# Mutating an antibody Fv against RcoM

The target is the HTH LytTR-type domain of RcoM, a CO-responsive transcriptional regulator from Rhodospirillum rubrum.

Target sequence: VPLGLGETTEFVDTAGVIYLEADGHYSRVHTAFGHSFCPLALAELERRLDPDQFLRVHRSYIVALAHVRAFRKRESGGLLVMDTGAGDLVPIGRAQVTRLRGLLAI

Starting Fv, with VH and VL each numbered sequentially: VH: QVQLVQSGAEVKKPGSSVKVSCKASGGSFEFHPIHWVRQAPGQGLEWMGGILPLEDRIDYNQRFKGRVTITADESTSTAYMELSSLRSEDTAVYYCARPVSTSFEGPAFDYWGQGTLVTVSS VL: DIVMTQTPLSLSVTPGQPASISCRSSQSLLSDKGITLLHWYLQKPGQSPQLLIYFASKRESGVPDRFSGSGSGTDFTLKISRVEAEDVGVYYCMQTLQLPLTFGQGTKLEIK

Co-folded model of the target and the binder:
Amino acid sequence: VPLGLGETTEFVDTAGVIYLEADGHYSRVHTAFGHSFCPLALAELERRLDPDQFLRVHRSYIVALAHVRAFRKRESGGLLVMDTGAGDLVPIGRAQVTRLRGLLAI
Amino acid sequence: QVQLVQSGAEVKKPGSSVKVSCKASGGSFEFHPIHWVRQAPGQGLEWMGGILPLEDRIDYNQRFKGRVTITADESTSTAYMELSSLRSEDTAVYYCARPVSTSFEGPAFDYWGQGTLVTVSS
Amino acid sequence: DIVMTQTPLSLSVTPGQPASISCRSSQSLLSDKGITLLHWYLQKPGQSPQLLIYFASKRESGVPDRFSGSGSGTDFTLKISRVEAEDVGVYYCMQTLQLPLTFGQGTKLEIK
Repeated sequence: VPLGLGETTEFVDTAGVIYLEADGHYSRVHTAFGHSFCPLALAELERRLDPDQFLRVHRSYIVALAHVRAFRKRESGGLLVMDTGAGDLVPIGRAQVTRLRGLLAI
Repeated sequence: QVQLVQSGAEVKKPGSSVKVSCKASGGSFEFHPIHWVRQAPGQGLEWMGGILPLEDRIDYNQRFKGRVTITADESTSTAYMELSSLRSEDTAVYYCARPVSTSFEGPAFDYWGQGTLVTVSS
Repeated sequence: DIVMTQTPLSLSVTPGQPASISCRSSQSLLSDKGITLLHWYLQKPGQSPQLLIYFASKRESGVPDRFSGSGSGTDFTLKISRVEAEDVGVYYCMQTLQLPLTFGQGTKLEIK
């Protein structure tokens, strides 16, 4: 997993990244088969990651759109089921649900 | 940084109850399970149960059936474990722990509280 | 319940020498997603447990590379390539495949 490579190169391969989670001033990278440390905060990651592939869905989470497996509706926003081995759940706010639907086309 | 800070040591008499608190800071309390694990003096680790507020889920180890109650207060980011009908064999250090991710089972526990010693003696 | 059995229960090692701890489960710990749900912890004297290895072979961040985990199915091994004084404590395996979550009995590692 390309970790802490908040370098300016777009080739930094994020293919294994399922979602990113805030961890203080840093981030935790979640993959299908584990997790890793990233020295960049989510705000910096949001600026560097391709917005066509990644979406900040919550103050503490950025998801890879290709790895969202399912959406569970709740009273306010919802939960995303991520394509991790454990089927991790990631919260998404009401405003971001609309944006997610547009990005995933239906 | 996630931190789990537990309430202080307690001395209890047989037949009474104890309620241990676990305050989480530095993270998203409602999205991660909080598990309770105990360790009798000189012994190994035993899972007691856990709570995941996100899904209103509580599960208990059947060995403690009817004696353990686990709750959470999201407004204070605090989980509680209450053990009733205490016996001398309940003397142990009680830990709270949090898994790496939001799943109730599957992930390892990466954050542990400092432990709370509960001594049951007459 | 899944029973976790560790051997040896106690291990005395000369500094600089390797150590190996075995954990056996009463049933396979391989999930239907292809992930082995076996983890290793170290509890140093007077401390809470700390995560060393997760998913049988993945080293937690900050854990020295002299620690490694291996195994599949029901047989798992934790190895320390060169034991150091700071490695003293009790090692536990834990399964998280199904409830109740269960631990091995622990292996106490001492320096001789």

Every structure and every change in binding described here comes from a computer prediction, not from a measurement.

## Step 1: VL K58W

The bottom line on VL K58W is far poorer predicted binding. In the starting design, this CDR-L2 lysine lies against target F33. With tryptophan, the Fv can no longer be placed reliably on the target, perhaps because the rigid ring does not fit where a flexible chain does. The starting design remains the running best.

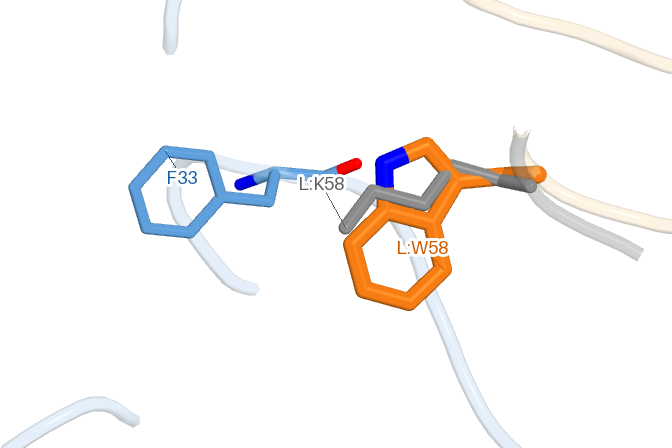
VL K58W beside target F33, with the old side chain in gray, the new one in orange and the target in blue. Throughout, dashed lines are the polar contacts of just the one model drawn; the text follows the consensus of the predictions, so the two can differ.

## Step 2: VH V100Q

Predicted affinity for the VH V100Q variant drops sharply. The CDR-H3 valine rests against target R28 and H35 and makes a backbone hydrogen bond to R28. Glutamine gives no dependable complex, which suggests that a long polar side chain is a poor substitute for this nonpolar contact. Valine stays.

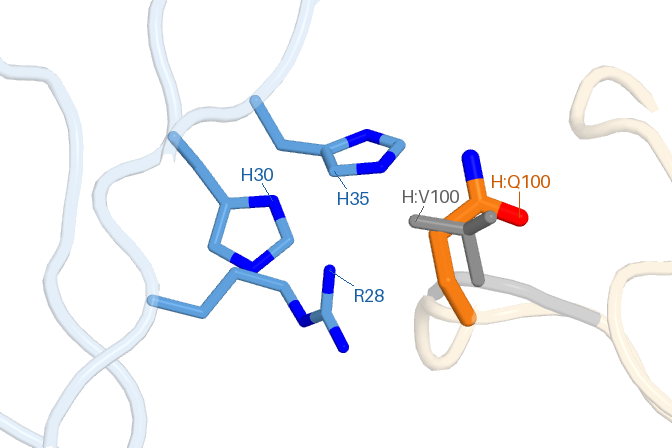
VH V100Q with target R28, H30 and H35.

## Step 3: VH H32Y

Swapped into the running best, VH H32Y probably impairs predicted binding. The CDR-H1 histidine hydrogen-bonds to target E21, and tyrosine reaches both E21 and Y61. Elsewhere, however, VH V100 loses its backbone bond to target R28 and VL K58 leaves target F33. The larger ring may cost more than its new bond earns, and it is not kept.

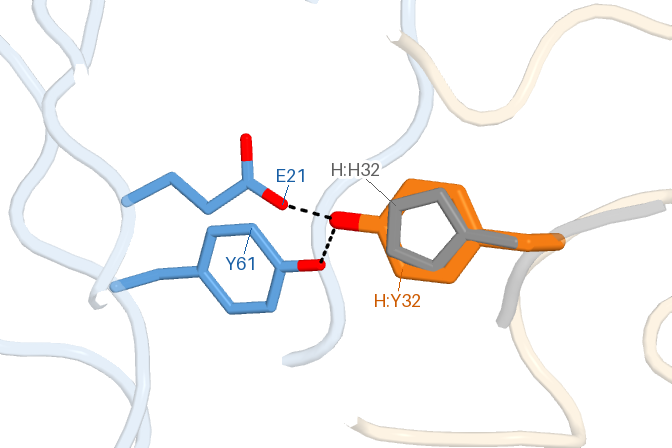
VH H32Y with target E21 and Y61.

## Step 4: VH F31S

VH F31S leaves the Fv a stronger predicted binder. The CDR-H1 phenylalanine sits against target H58, Y61 and P91. Serine gives up H58 but still meets Y61 and P91, and it adds a hydrogen bond to Y61. VH T102 also settles against target L89. A small hydroxyl group seems to suit the target tyrosine better than a bulky ring does, and this variant becomes the running best.

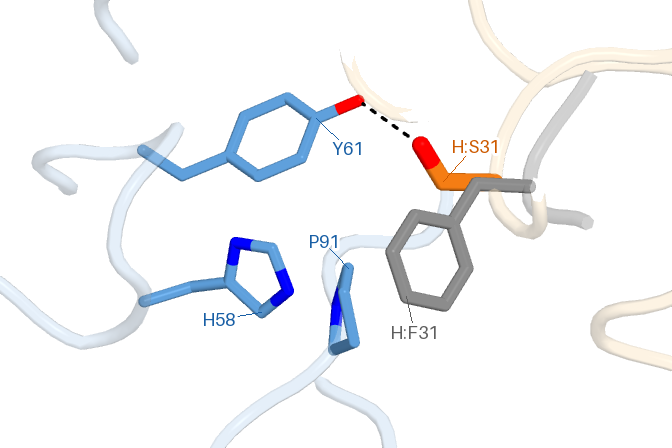
VH F31S with target H58, Y61 and P91.

## Step 5: VH V100S

For VH V100S, the bottom line is much poorer predicted binding. Valine still leans on target R28 and H35, whereas the serine variant finds no convincing position on the target. As with glutamine, the likely cost is the loss of nonpolar surface against those side chains. We keep valine.

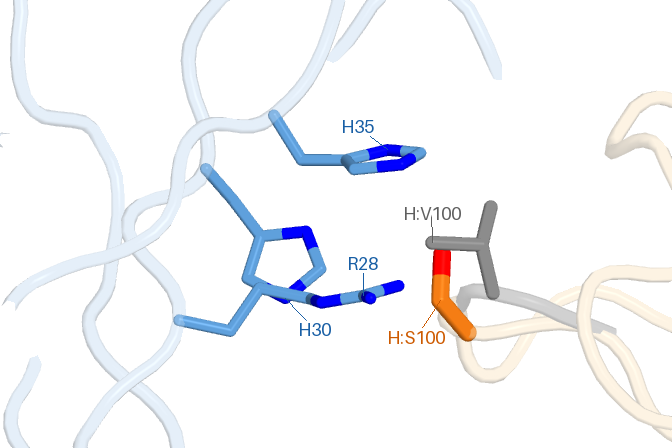
VH V100S with target R28, H30 and H35.

## Step 6: VH G26Q, VH S103L, VL Y54H and VL F55V

Predicted affinity for the variant with VH G26Q, VH S103L, VL Y54H and VL F55V falls steeply. Beforehand, VH G26 shares a backbone hydrogen bond with target G24, and VH S103 bonds to target D88 and the A86 backbone. The framework residue VL Y54 covers target G34 and H35 and bonds to the H35 backbone, while VL F55 meets target F33. The new complex is too uncertain to interpret, so no single mutation can be blamed, and all are dropped.

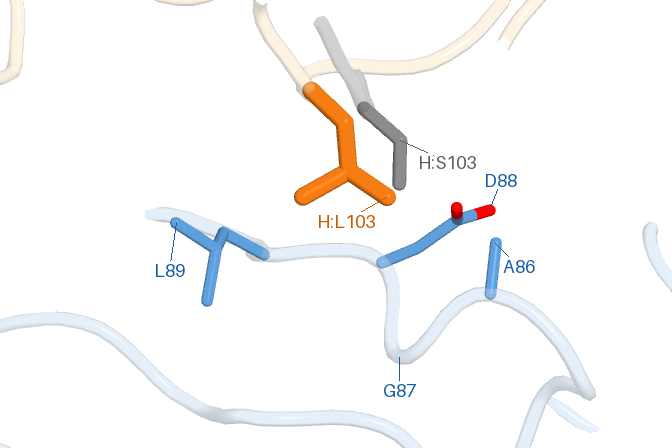
VH S103L with target A86, G87, D88 and L89.

## Step 7: VH G26K

Introduced into the running best, VH G26K does not appreciably alter predicted binding. The CDR-H1 glycine's backbone bond to target G24 disappears, and lysine finds no lasting partner. Either that bond matters little, or new contacts such as VH L54 against target L89 make up for it. Glycine stays.

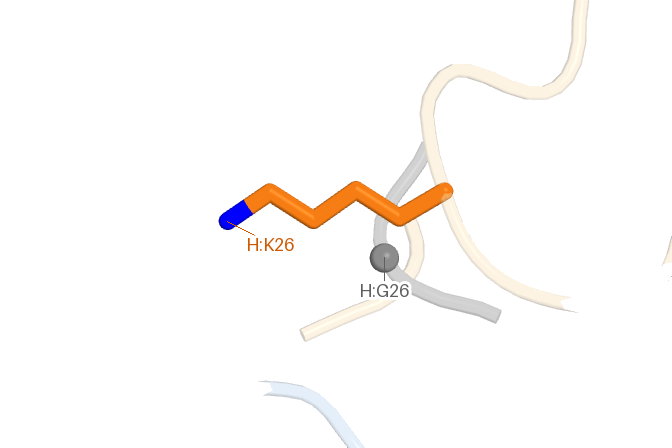
VH G26K, with no target residue near enough to draw.

## Step 8: VH S28T, S101G, T102G and D110E

Together, VH S28T, S101G, T102G and D110E make the Fv a far stronger predicted binder. In CDR-H1, VH S28 only grazes the target, whereas threonine hydrogen-bonds to target S60 and rests on Y61. In CDR-H3, glycine at VH 101 gives up a hydrogen bond to target D88, and VH S103 loses its bond to D88 too. VH T102 touches target L89 and bonds to its backbone; glycine holds that residue backbone to backbone. At VH 110, glutamate preserves aspartate's salt bridge with target R28.

Adjacent glycines may let the loop fit the target strand more comfortably, but this step cannot divide the credit. All four mutations enter the running best.

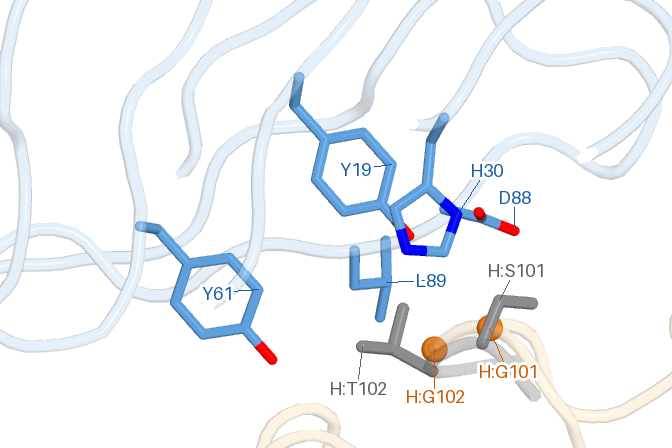
VH T102G and S101G with target Y19, H30, Y61, D88 and L89.

## Step 9: VH V100T

The bottom line on VH V100T is that predicted binding is essentially unaffected. In the new running best, valine rests on target H35 and no longer on R28, and threonine does the same. Threonine shares valine's branched shape and retains a methyl group, which may be enough here. With nothing gained, valine stays.

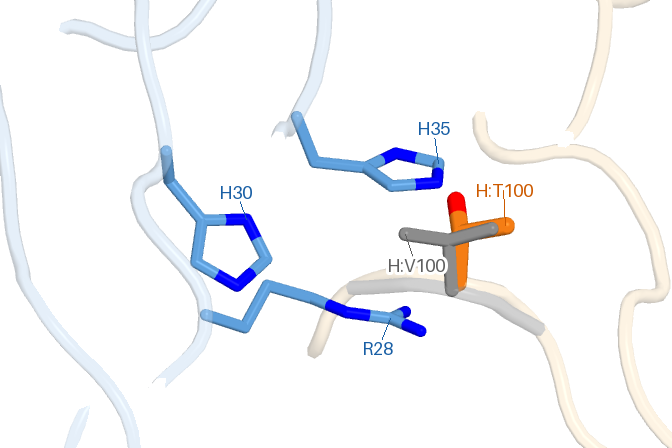
VH V100T with target R28, H30 and H35.

## Step 10: VH V100Y

Predicted affinity for the VH V100Y variant stays about the same. Tyrosine takes over valine's contact with target H35, although VL K58 slips off target F33. The position evidently has room for a ring, and the tolerated residues all offer some nonpolar surface. Remember, though, that glutamine and serine were tested before the loop acquired its new glycines. The running best is unchanged.

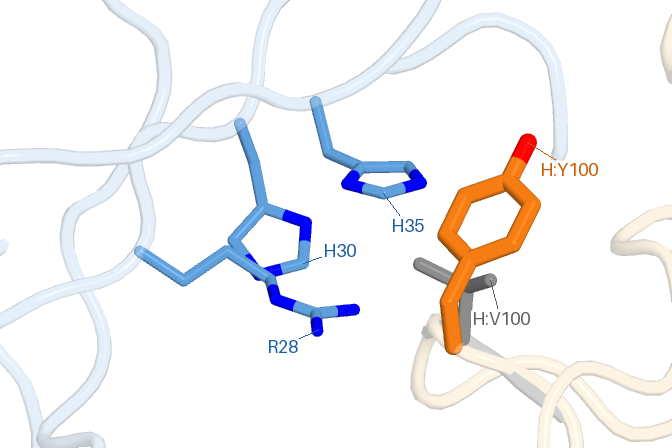
VH V100Y with target R28, H30 and H35.

## Step 11: VH T28S

Swapped into the running best, the reversion VH T28S makes no real difference to predicted binding. Serine loses threonine's hydrogen bond to target S60 and its close contact with Y61, while VH E30 gains a salt bridge with target R74. This suggests that the gain in step 8 does not depend on threonine, though it remains in the running best.

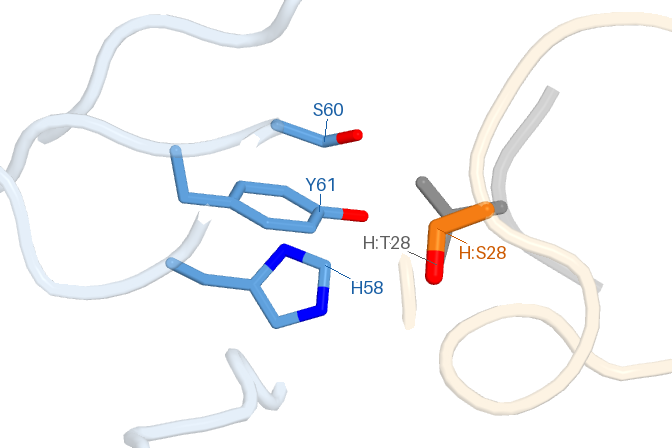
VH T28S with target H58, S60 and Y61.

## Step 12: VH L52W

VH L52W leaves the Fv a weaker predicted binder. The CDR-H2 leucine hardly reaches target L89, and tryptophan closes that gap. However, nearby VH L54 loses both its contact with target L89 and a backbone hydrogen bond to target R74. The large indole may gain its place by displacing a useful neighbour, and it is not kept.

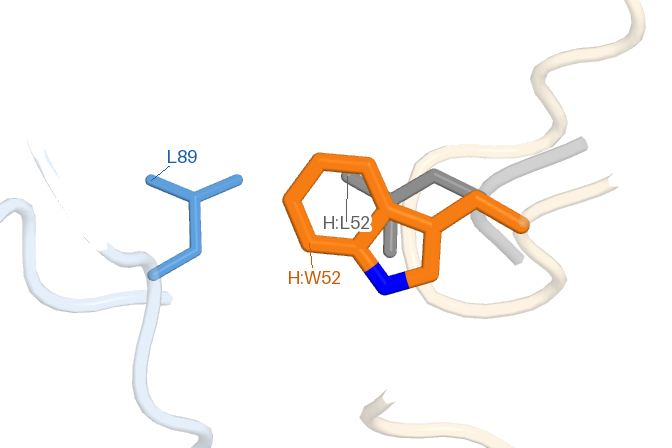
VH L52W with target L89.

## Step 13: VH S103M

The upshot of VH S103M is far poorer predicted binding. This CDR-H3 serine sits against target A86 and hydrogen-bonds to its backbone. Methionine keeps the contact without the bond, while VH P107 comes away from target A86 and VH L54 from target V90. A long side chain without a hydroxyl seems to disturb a close fit, so serine stays.

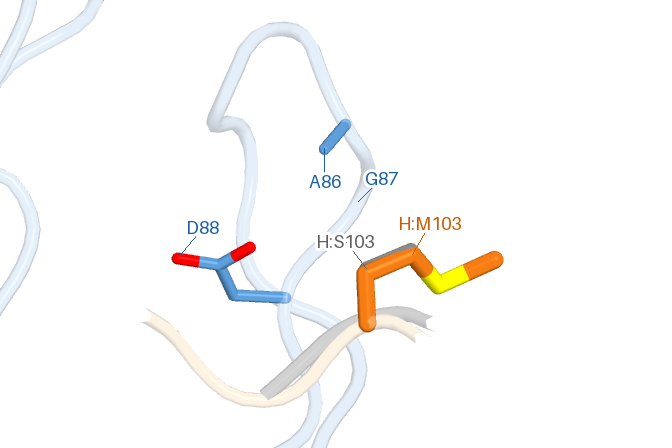
VH S103M with target A86, G87 and D88.

## Step 14: VH E110Q

Predicted affinity for the VH E110Q variant holds roughly steady. Glutamate forms a salt bridge with target R28, which neutral glutamine only brushes, and VH V100 regains contact with that arginine. The charge therefore looks dispensable, possibly because a salt bridge often does little more than repay the cost of removing water from its partners. Glutamate is retained.

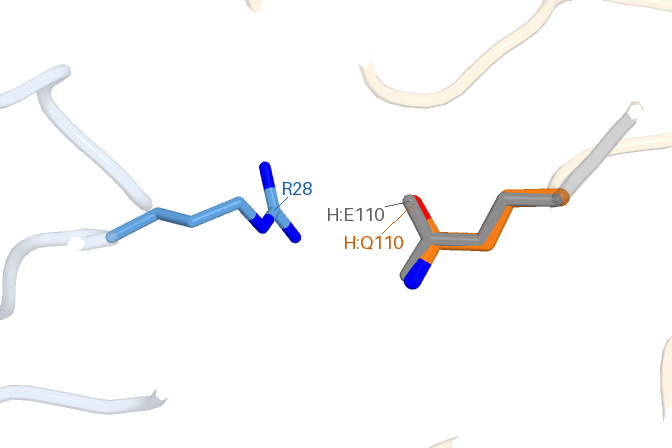
VH E110Q with target R28.

## Step 15: VH L52F

Placed in the running best, VH L52F boosts predicted binding. Phenylalanine lies against target L89, which leucine only skims. Unlike tryptophan, it lets VH L54 stay on that same target residue, so the smaller ring appears to fill the gap without crowding. The gain comes despite some losses, including a salt bridge between VH E55 and target R72. This variant becomes the running best.

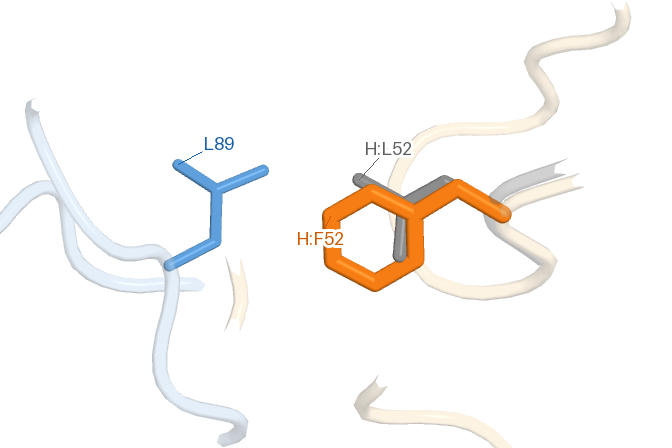
VH L52F with target L89.

## Step 16: VH F52D, L54I, D56G and G102D

VH F52D, L54I, D56G and G102D together leave a much weaker predicted binder. In the running best, VH F52 contacts target L89, and VH L54 nestles among target R74, L79, L89, V90 and P91. VH D56 lightly touches target R74, and VH G102 bonds to the target L89 backbone. The variant has no trustworthy binding mode. Placing carboxylates by a largely hydrophobic patch is a plausible cause, but the effects cannot be separated, and none of the mutations is kept.

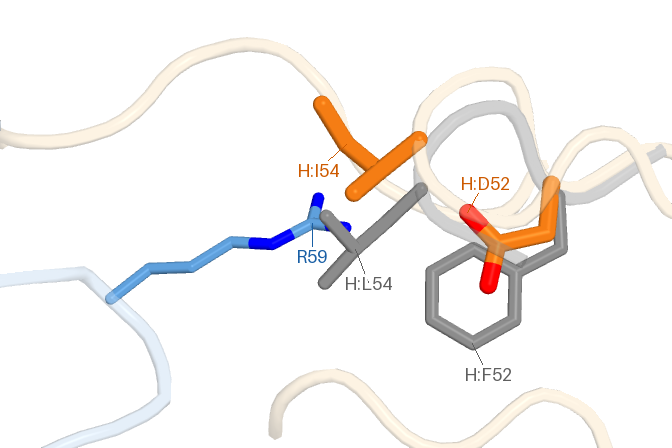
VH L54I and F52D with target R59, the old binder superimposed on the new pose.

## Step 17: VH L54E, V100Y, S103H and E110Q

The bottom line on VH L54E, V100Y, S103H and E110Q is far poorer predicted binding, with no reliable complex to inspect. The mutated residues normally meet the target's L89 patch, H35, A86 and R28, respectively. VH V100Y and E110Q are each neutral in the previous running best, so suspicion falls on the other two. Glutamate brings charge to a nonpolar site, and histidine brings bulk where serine fits closely. The set is discarded.

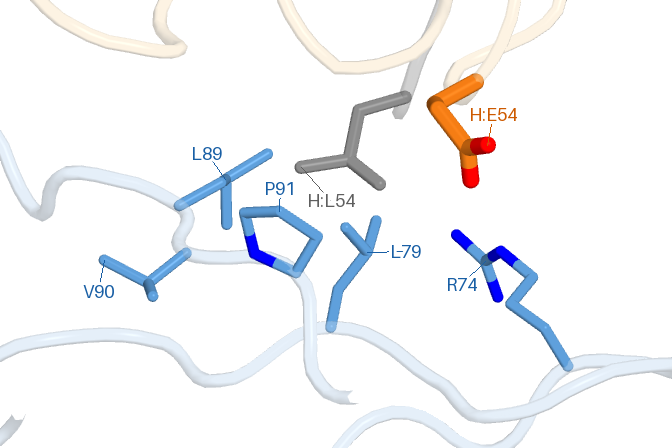
VH L54E with target R74, L79, L89, V90 and P91.

## Step 18: VH S103K

Predicted affinity for the VH S103K variant goes down. Like serine, lysine touches target A86 and bonds to its backbone, and VL K33 even gains a salt bridge with target D83. The contacts do not explain the loss, although lysine and methionine together suggest a preference for a small residue. Serine stays.

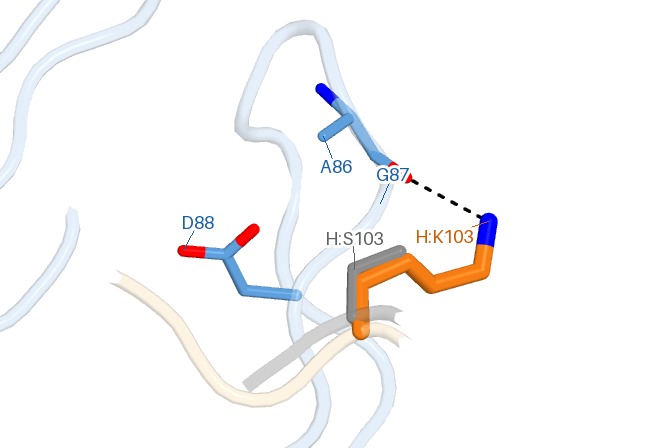
VH S103K with target A86, G87 and D88.

## Step 19: VH E30I, VH V100Y, VL Y54T and VL F55N

Swapped into the running best, VH E30I, VH V100Y, VL Y54T and VL F55N impair predicted binding. VH 30 remains peripheral, and VH 100 still meets target H35. Threonine at VL 54 loses tyrosine's hold on target G34 and H35, while asparagine at VL 55 trades ring contact with target F33 for a hydrogen bond to its backbone. The lost aromatic surface is the likeliest cause, though neither VL mutation is tested alone. The running best stands.

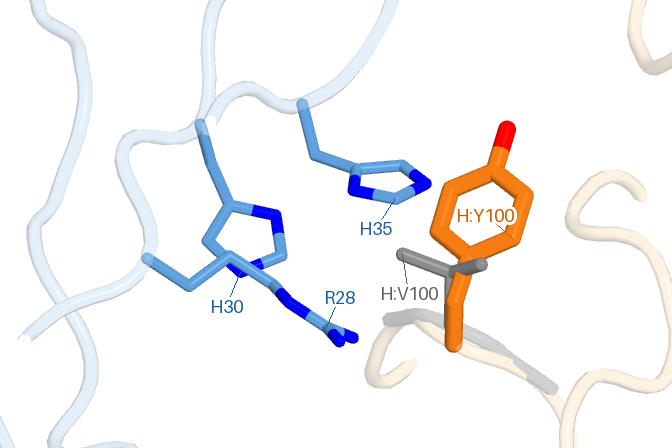
VH V100Y with target R28, H30 and H35.

## The resulting design

The overall best is the design from step 15, which is predicted to bind far better than the start. It carries VH S28T, F31S, L52F, S101G, T102G and D110E, with VL unchanged.

Final sequence: VH: QVQLVQSGAEVKKPGSSVKVSCKASGGTFESHPIHWVRQAPGQGLEWMGGIFPLEDRIDYNQRFKGRVTITADESTSTAYMELSSLRSEDTAVYYCARPVGGSFEGPAFEYWGQGTLVTVSS VL: DIVMTQTPLSLSVTPGQPASISCRSSQSLLSDKGITLLHWYLQKPGQSPQLLIYFASKRESGVPDRFSGSGSGTDFTLKISRVEAEDVGVYYCMQTLQLPLTFGQGTKLEIK

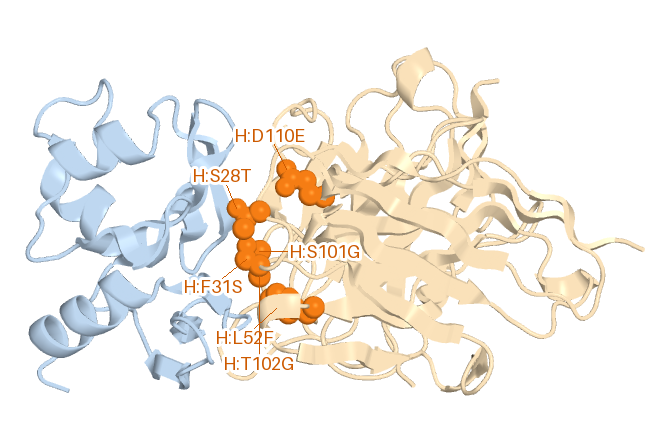
The whole final complex, with the target in pale blue, the binder in pale orange and the side chains that differ from the start as orange spheres.

## What this target wants from a binder

The predictions favor well-fitted hydrophobic side chains around target L89. Leucine at VH 54 spans this patch, and at VH 52 phenylalanine does better than either leucine or tryptophan. Alongside them, the predictions favor small CDR-H3 residues that hydrogen-bond to the target backbone: VH G102 to L89 and VH S103 to A86. The glycines at VH 101 and 102 are supported only as part of a group of mutations.

In CDR-H1, modest polar side chains are preferred, with VH S31 bonding to target Y61 and, less certainly, histidine at VH 32 for target E21. Along target F33 to H35, the best models retain the aromatic VL Y54 and F55, the flexible VL K58, and some nonpolar surface at VH 100, where valine, threonine and tyrosine all serve in the glycine-containing loop. By contrast, the hydrogen bond from VH T28 and the salt bridge from VH E110 can each be lost at little predicted cost.

The predictions argue against tryptophan at VH 52 or VL 58, long side chains at VH 103 and, at least in the original loop, glutamine or serine at VH 100. The combined mutations also caution, more tentatively, against acidic residues facing the target's L89 patch and against removing the VL aromatic rings.